The target is 7,8-dihydroneopterin aldolase from Bacillaceae.

Target sequence: MDKIHVKGMKFYGYHGLYPEENKLGQRYIVHLTIETDLSKAGKTDHMDNSIDYGRIYEVTKEIVEGRARKLVEALAEDIASQLFHAFPTINGINVEIEKPEAPIPGQFDAVGVEIYRENPL

Starting nanobody, numbered sequentially along the chain: QVKLEESGGGLVQAGGSLRLSCAASGRTLEVLNDGWFRQTPGKERELVAAILGRGGSTHYADSVKGRFTISRDNAKSTVYLQMNSLKPEDTAVYYCAAGFYGTYKLYWGPGTQVTVSS

Predicted complex (target, then binder):
Amino acid sequence: MDKIHVKGMKFYGYHGLYPEENKLGQRYIVHLTIETDLSKAGKTDHMDNSIDYGRIYEVTKEIVEGRARKLVEALAEDIASQLFHAFPTINGINVEIEKPEAPIPGQFDAVGVEIYRENPL
Amino acid sequence: QVKLEESGGGLVQAGGSLRLSCAASGRTLEVLNDGWFRQTPGKERELVAAILGRGGSTHYADSVKGRFTISRDNAKSTVYLQMNSLKPEDTAVYYCAAGFYGTYKLYWGPGTQVTVSS
């Protein structure tokens, strides 16, 4: 399946279970891999046959910078769900979310989640 | 008990500068997540600036970007807010807040008044 990549989208959000996450916030880095057929867009050279990266970014931004979720798993689910709603031609979505400044003990580059979802219809 | 104390507030003319300090005492923990908030009467506290993690990445409210700088000295358990090009709209009580590893709490100072006259 052909893929669109939107890597390293950087946001500031207030998601989490702990007061310091909800009050201070932290960085969220989102990586998307979107499975969709790109052959028609490639053969016709028309944007109408593809998906606008700017719209993908805007949908993602609205969710990450919107209401606070308690779990990044819920955030990832909402991103996938809203992208399927906005772009029904998407076949599958991989969502990876990184939290480089998570307030937990240890030395790491980031913690986070990665999910894959197929279009429910 | 962890206690936070702000200093450096006061009265300043518009266009002037102030440097706020926030010292942590009572427990010498590594301070990893720190912030400055401000509050005007009748409004909720708003985040002004944050400095996060061991890497010290910074975040600023849009209203202060380019004018305020957050920094810290972990050896002294102290966080700073350098406030330049002050405007009357910056008048508020400024609070420092700190998160310490393992506490799962956000600690607050008592606040310091900053007043910017036109």
């Amino acid at each position: 399946m052909d893929k669109i990549h939107v890597k390293g989208m950087k946001f500031y959000g207030y998601h989490g279970l702990y007061p310091e996450e909800n009050k201070l916030g932290q960085r969220y880095i989102v990586h998307l891999t979107i499975e969709t057929d790109l052959s028609k867009a490639g053969k016709t050279d028309h944007m109408d046959n593809s998906i606008d990266y700017g719209r993908i970014y805007e949908v993602t931004k609205e969710i990450v910078e919107g209401r606070a979720r308690k779990l990044v798993e819920a955030l990832a689910e909402d991103i996938a769900s809203q992208l399927f709603h906005a772009f029904p031609t998407i076949n599958g979505i991989n969502v990876e979310i990184e939290k480089p400044e998570a307030p937990i003990p240890g030395q790491f580059d980031a913690v986070g989640v990665e999910i894959y979802r197929e279009n429910p219809l | 008990q962890v206690k936070l104390e702000e200093s450096g507030g006061g009265l300043v003319q518009a266009g002037g500068s102030l440097r706020l300090s926030c010292a942590a005492s009572g427990r010498t923990l590594e301070v990893l997540n720190d912030g400055w908030f401000r509050q005007t009467p009748g409004k909720e506290r708003e985040l002004v600036a944050a400095i996060l993690g061991r890497g010290g990445s910074t975040h600023y409210a849009d209203s202060v970007k380019g004018r305020f700088t957050i920094s810290r000295d972990n050896a002294k358990s102290t966080v700073y807010l350098q406030m330049n090009s002050l405007k009357p709209e910056d008048t508020a009580v400024y609070y420092c807040a700190a998160g310490f590893y393992g506490t799962y709490k956000l600690y607050w100072g008592p606040g310091t008044q900053v007043t910017v006259s036109s």

All structures and effects here were computed by comparing predicted complexes, and none was measured.

The first variant made K105R in the binder's CDR3, where Lys105 only grazed target Glu20. Predicted affinity stayed about level with the starting design, which remained the running best. Arginine kept both the positive charge and the marginal contact.

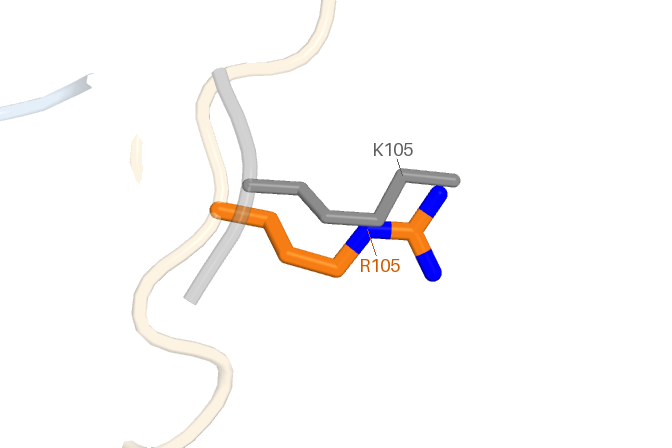
K105R, with the old side chain gray and the new one orange; target residues, blue in these close-ups, are too distant to appear here. In every panel, a dashed line is a polar contact in that particular model; only those that persist from model to model count as bonds in the text.

G99A changed a CDR3 glycine that also just reached target Glu20. The substitution boosted predicted binding and was carried forward. Ala99 packed against Glu20, suggesting that its methyl group filled a small gap, although binder Asn33 and Ser57 lost their hydrogen bonds to target Glu20 and Glu101, respectively.

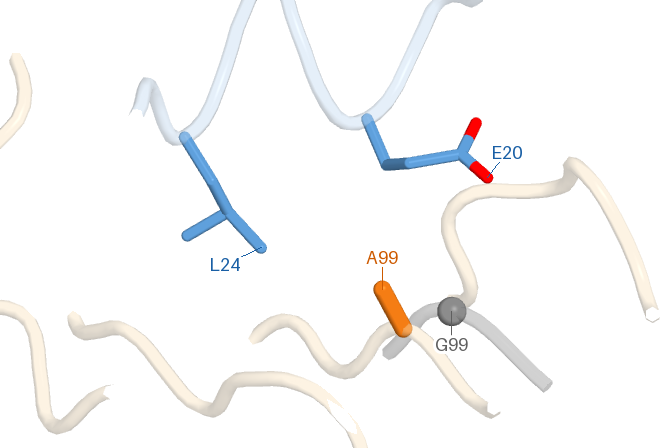
G99A beside target Glu20 and Leu24.

L32Y replaced a CDR1 leucine resting on target Glu101 and Pro103. Modelled affinity came out about even, so leucine stayed. Tyrosine also reached target Glu20 and Ala102 and hydrogen-bonded to the Glu101 backbone, but binder contacts with target Tyr12 and Arg27 were lost, perhaps cancelling the gain.

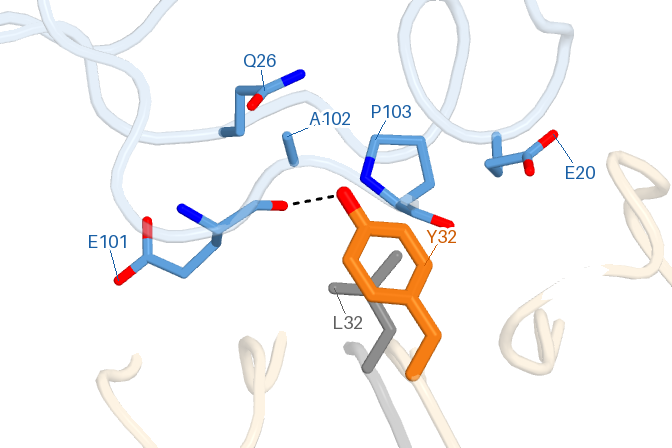
L32Y with target Glu20, Glu101, Ala102 and Pro103.

G53A altered a CDR2 glycine that brushed target Glu101. Predicted affinity decreased relative to the running best. Alanine packed on Glu101, but binder Leu32, Leu47 and Leu52 each lost a contact. Even a methyl group here may have pushed the surrounding surfaces out of register.

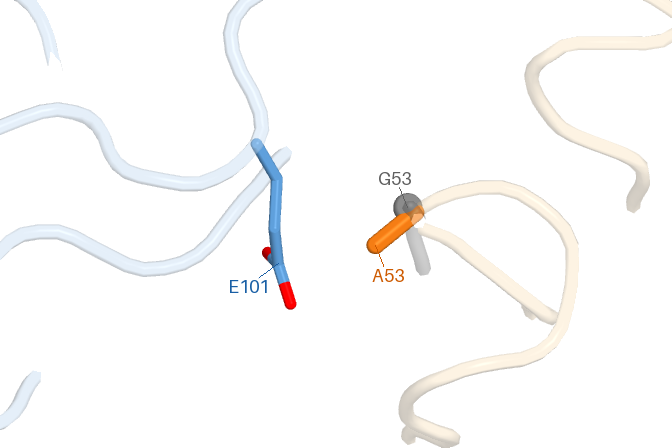
G53A next to target Glu101.

N33V replaced a CDR1 asparagine that now lay only loosely against target Leu24, Gly25 and Glu101. This binder was a stronger predicted hit and became the running best. Valine packed on Leu24, whose nonpolar side chain probably suited it better than an amide. Binder His59 also gained a hydrogen bond to target Tyr14.

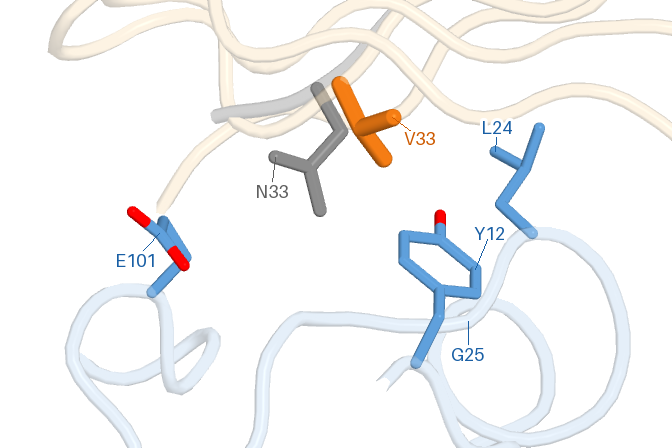
N33V with target Tyr12, Leu24, Gly25 and Glu101.

L52F, K105L and L106I came together. In CDR2, Leu52 had touched target Arg27 and Glu101; in CDR3, Lys105 had grazed Glu20, and Leu106 had covered the target helix at Pro19, Glu20, Lys23 and Leu24. Predicted affinity rose, and all three were kept. Phe52 lay against target Tyr12, Gln26 and Glu101, and binder Ser57 regained its hydrogen bond to Glu101, while positions 105 and 106 kept their partners. Aromatic packing on Tyr12 is a plausible reason, but no substitution was tested alone.

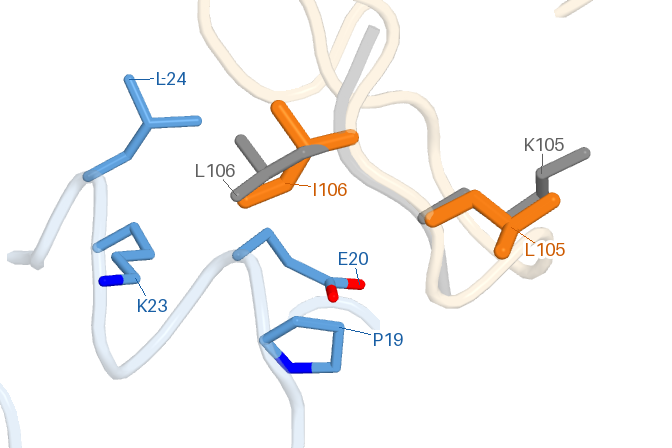
L106I and K105L near target Pro19, Glu20, Lys23 and Leu24.

V33F, H59F and I106F changed binder residues that packed on target Leu24, Tyr12 and the helix, respectively. The combination sharply reduced predicted binding and was dropped. The complex could not be modelled reliably, so its contacts are unknown. Two new rings near Leu24 may have been too bulky.

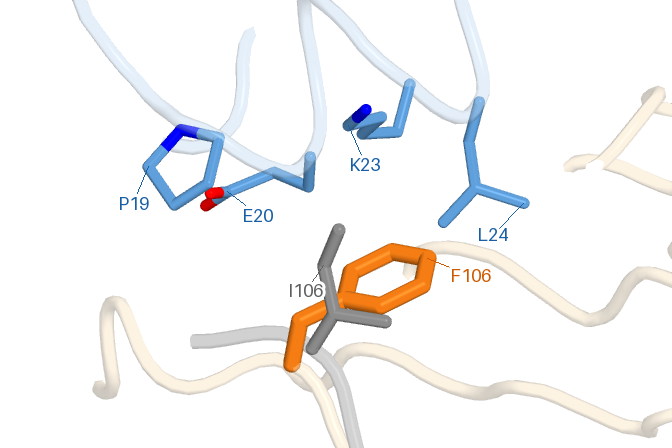
I106F laid onto the earlier design's pose, with target Pro19, Glu20, Lys23 and Leu24.

L105M replaced the binder leucine that skimmed target Glu20. Computed affinity came out roughly even, and the running best stood. Methionine only brushed target Pro19 and Glu20, as expected at the rim of an interface.

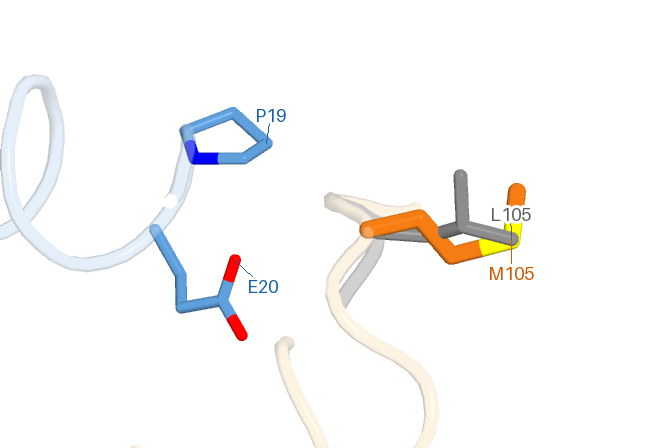
L105M near target Pro19 and Glu20.

E30S changed a CDR1 glutamate in faint contact with target Gln107. Predicted affinity decreased, so glutamate stayed. Serine had no lasting contact, and target Pro103 lost both its backbone hydrogen bond with binder Gly102 and its packing with binder Tyr104. Glu30 may have helped position the loops indirectly; its own contact explains little.

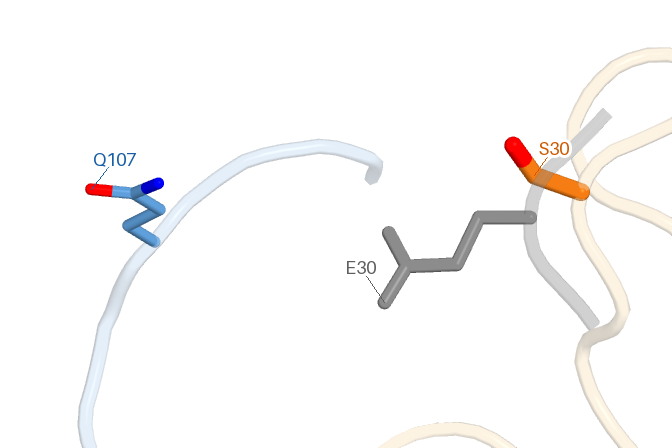
E30S near target Gln107.

E30G, V33I and Y101G replaced the binder's light contact with target Gln107 and its packing on Leu24 and Pro103, respectively. The variant was a much weaker predicted hit and was discarded. Ile33 still met Leu24, but Gly30 made no stable contact and Gly101 only grazed target Pro105. Binder Gly102 and Tyr104 also let go of Pro103. Removing a ring and adding two flexible glycines probably loosened the hold on this loop.

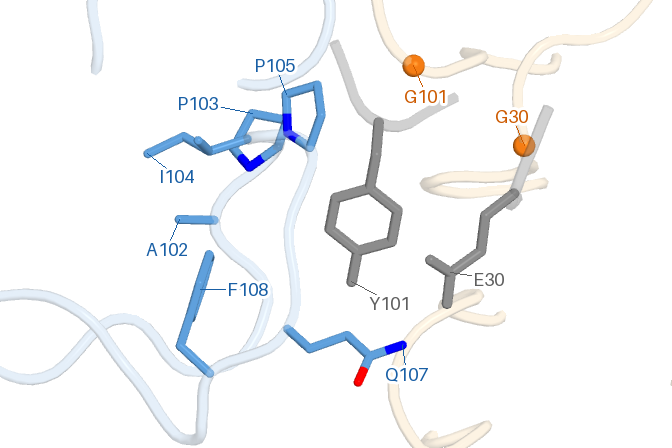
Y101G and E30G by the target loop from Ala102 to Pro105, plus Gln107 and Phe108.

L32A, G35A and F52I were combined. Binder Leu32 had packed on target Pro103, Gly35 had brushed Leu24, and Phe52 had spanned Tyr12, Gln26 and Glu101. Predicted affinity fell steeply, and none was kept. Both alanines retained the old contacts, but Ile52 missed Gln26, binder Leu47 left Leu24, and binder Gly102 and Tyr104 released Pro103. The cost may have been spread across several patches.

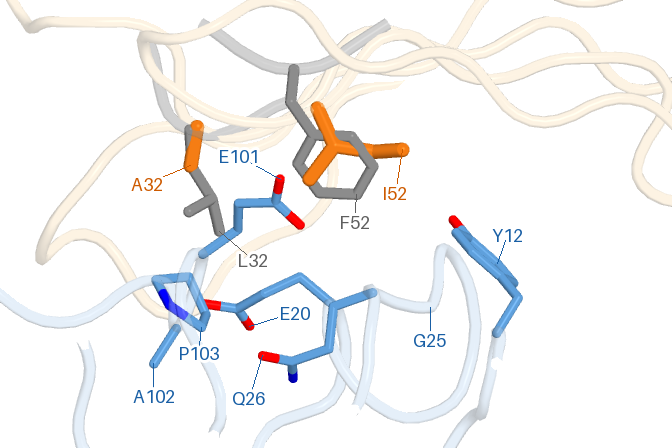
F52I and L32A with target Tyr12, Gln26, Glu101 and Pro103.

V33S, F52Y and Y104F changed binder Val33 on target Leu24, Phe52 on its three partners, and Tyr104 on target Tyr18 and Pro103. Together they reduced predicted binding and were set aside. Tyr52 hydrogen-bonded to target Tyr12 and the backbone of Leu24 and Gly25, and Phe104 added target Ile104. However, Ser33 hardly reached Leu24 and binder Ile106 lost it, suggesting that new hydrogen bonds did not repay the lost nonpolar cover.

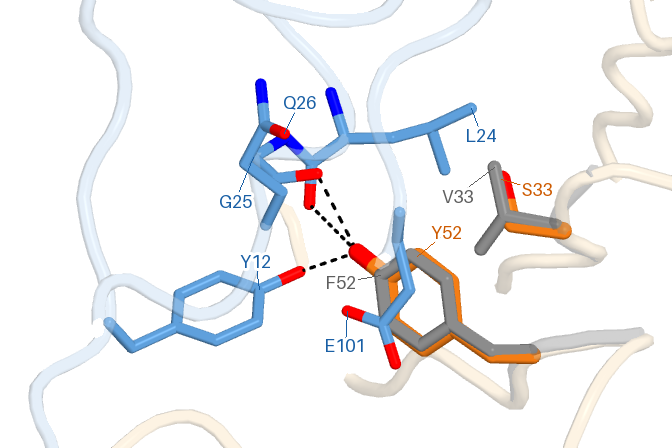
F52Y and V33S with target Tyr12, Leu24, Gly25, Gln26 and Glu101.

G35F, S57Y and L105H followed. Binder Gly35 and Leu105 had lightly touched target Leu24 and Glu20, respectively, while Ser57 in CDR2 packed on Arg27 and hydrogen-bonded to Glu101. Modelled affinity came out far behind the running best. Tyr57 lay on target Tyr12 and Arg27 without that hydrogen bond, and His105 stayed peripheral. Phe35 reached Leu24, possibly crowding out binder Leu47, which lost both Leu24 and target Tyr14.

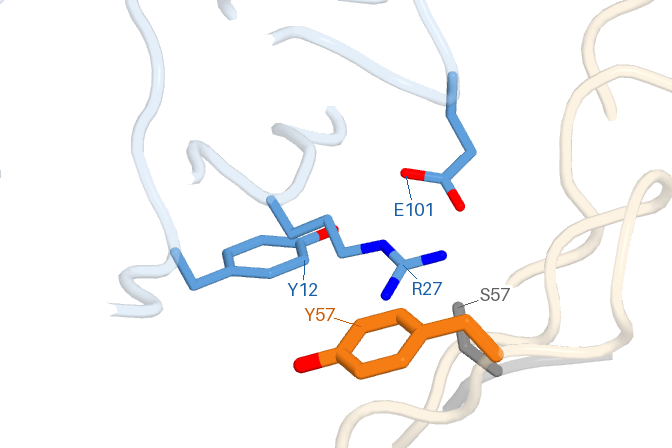
S57Y with target Tyr12, Arg27 and Glu101.

L105I altered the binder leucine at the edge of target Glu20. Predicted affinity approximately matched the running best, which was retained. Isoleucine made the same glancing contact, so side-chain branching seemed to matter little here.

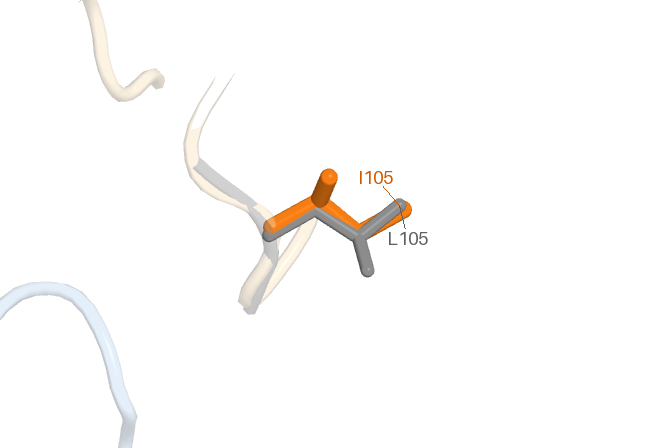
L105I, with no target residue near enough to be drawn.

L32I, F52L and Y104R replaced binder Leu32 on target Pro103, Phe52 on Tyr12, Gln26 and Glu101, and Tyr104 on Tyr18 and Pro103. This was a weaker predicted hit and was not kept. Ile32 held its contact, and Arg104 formed a salt bridge with target Glu20 and hydrogen bonds to Tyr18 and the Pro103 backbone. Yet Leu52 retained only Glu101, and binder Ser57 and Gly102 lost their hydrogen bonds. The new polar contacts apparently could not offset these losses.

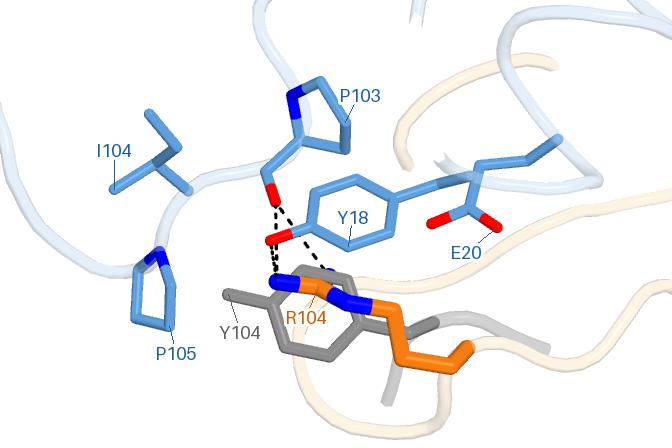
Y104R with target Tyr18, Glu20 and Pro103.

G102R, L105N and I106L all lay in CDR3, where Gly102 hydrogen-bonded backbone to backbone with target Pro103, Leu105 skimmed Glu20, and Ile106 covered the helix. Predicted affinity fell, leaving the running best unchanged. Leu106 kept the helix contacts and the Asn105 backbone bonded to Glu20. Arg102 packed on target Pro105 in place of the Pro103 bond, hinting that glycine allowed a loop shape that arginine did not.

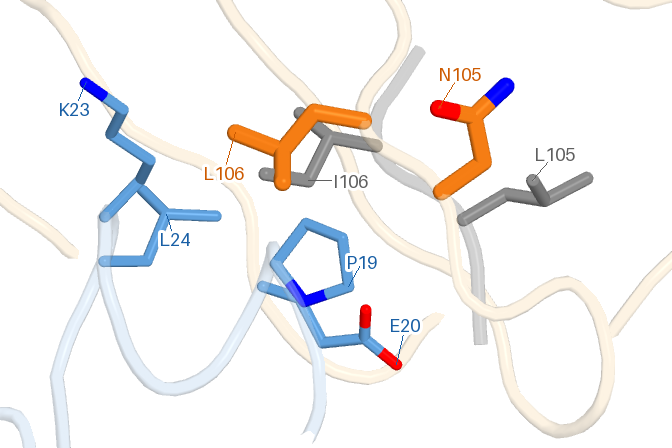
I106L and L105N near target Pro19, Glu20, Lys23 and Leu24.

I106S changed only the binder isoleucine spanning target Pro19, Glu20, Lys23 and Leu24. It greatly reduced predicted binding, so isoleucine stayed. Serine reached only Leu24, and in the framework Phe37 lost target Lys23 while Leu47 lost Tyr14 and Leu24. A small polar side chain probably could not anchor the helix for its neighbours.

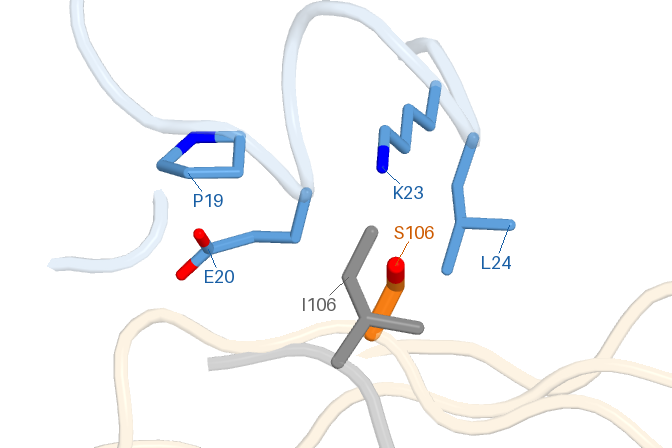
I106S with target Pro19, Glu20, Lys23 and Leu24.

V33L, F52W and S57N replaced binder Val33 on target Leu24, Phe52 on Tyr12, Gln26 and Glu101, and Ser57 on Arg27 and Glu101. Computed affinity came out far behind, and the variant was dropped. Leu33 kept Leu24, Trp52 added target Gly25, and Asn57 kept the Glu101 hydrogen bond but left Arg27. Binder Leu47 and Ala99 lost their packing, so the larger side chains may have wedged the surfaces apart.

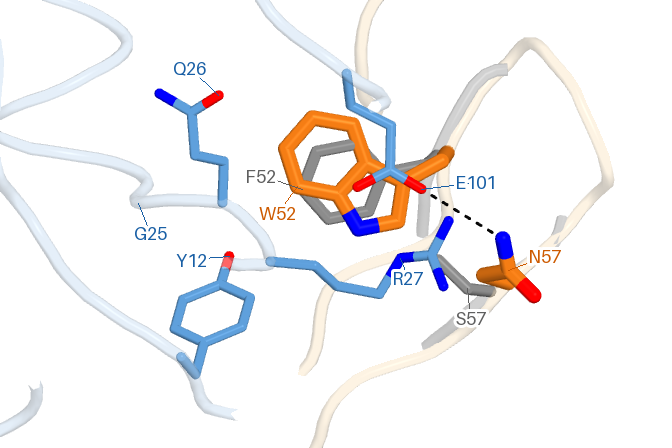
F52W and S57N with target Tyr12, Gly25, Gln26, Arg27 and Glu101.

The best design overall carried N33V, L52F, G99A, K105L and L106I. Its interface was modelled with confidence, and it was predicted to bind far better than the start.

Final sequence: QVKLEESGGGLVQAGGSLRLSCAASGRTLEVLVDGWFRQTPGKERELVAAIFGRGGSTHYADSVKGRFTISRDNAKSTVYLQMNSLKPEDTAVYYCAAAFYGTYLIYWGPGTQVTVSS

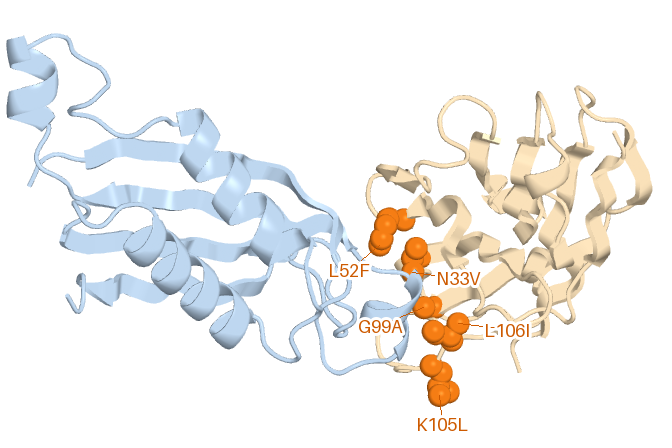
The final complex, with the target pale blue, the binder pale orange and the side chains that differ from the start as orange spheres.

The predictions favor a snug, nonpolar cover for the target helix from Pro19 to Leu24. Binder position 106 needs a side chain such as isoleucine or leucine, supported by valine at 33, alanine at 99, and framework Phe37 and Leu47. Against target Tyr12, Gln26 and Glu101, they favor phenylalanine at binder 52, glycine at 53 and a hydrogen-bonding serine at 57, although 52 and 57 were changed only in combinations. At target Pro103, the best design used packing from binder Leu32, Tyr101 and Tyr104 and a backbone hydrogen bond from Gly102. Binder Glu30 is worth keeping despite its faint contact, whereas position 105 tolerated several side chains.

The predictions argue against a small polar residue at binder 106 and added bulk at 53, and less certainly against large rings crowded around target Leu24. Extra hydrogen bonds or a salt bridge did not rescue variants that gave up established packing.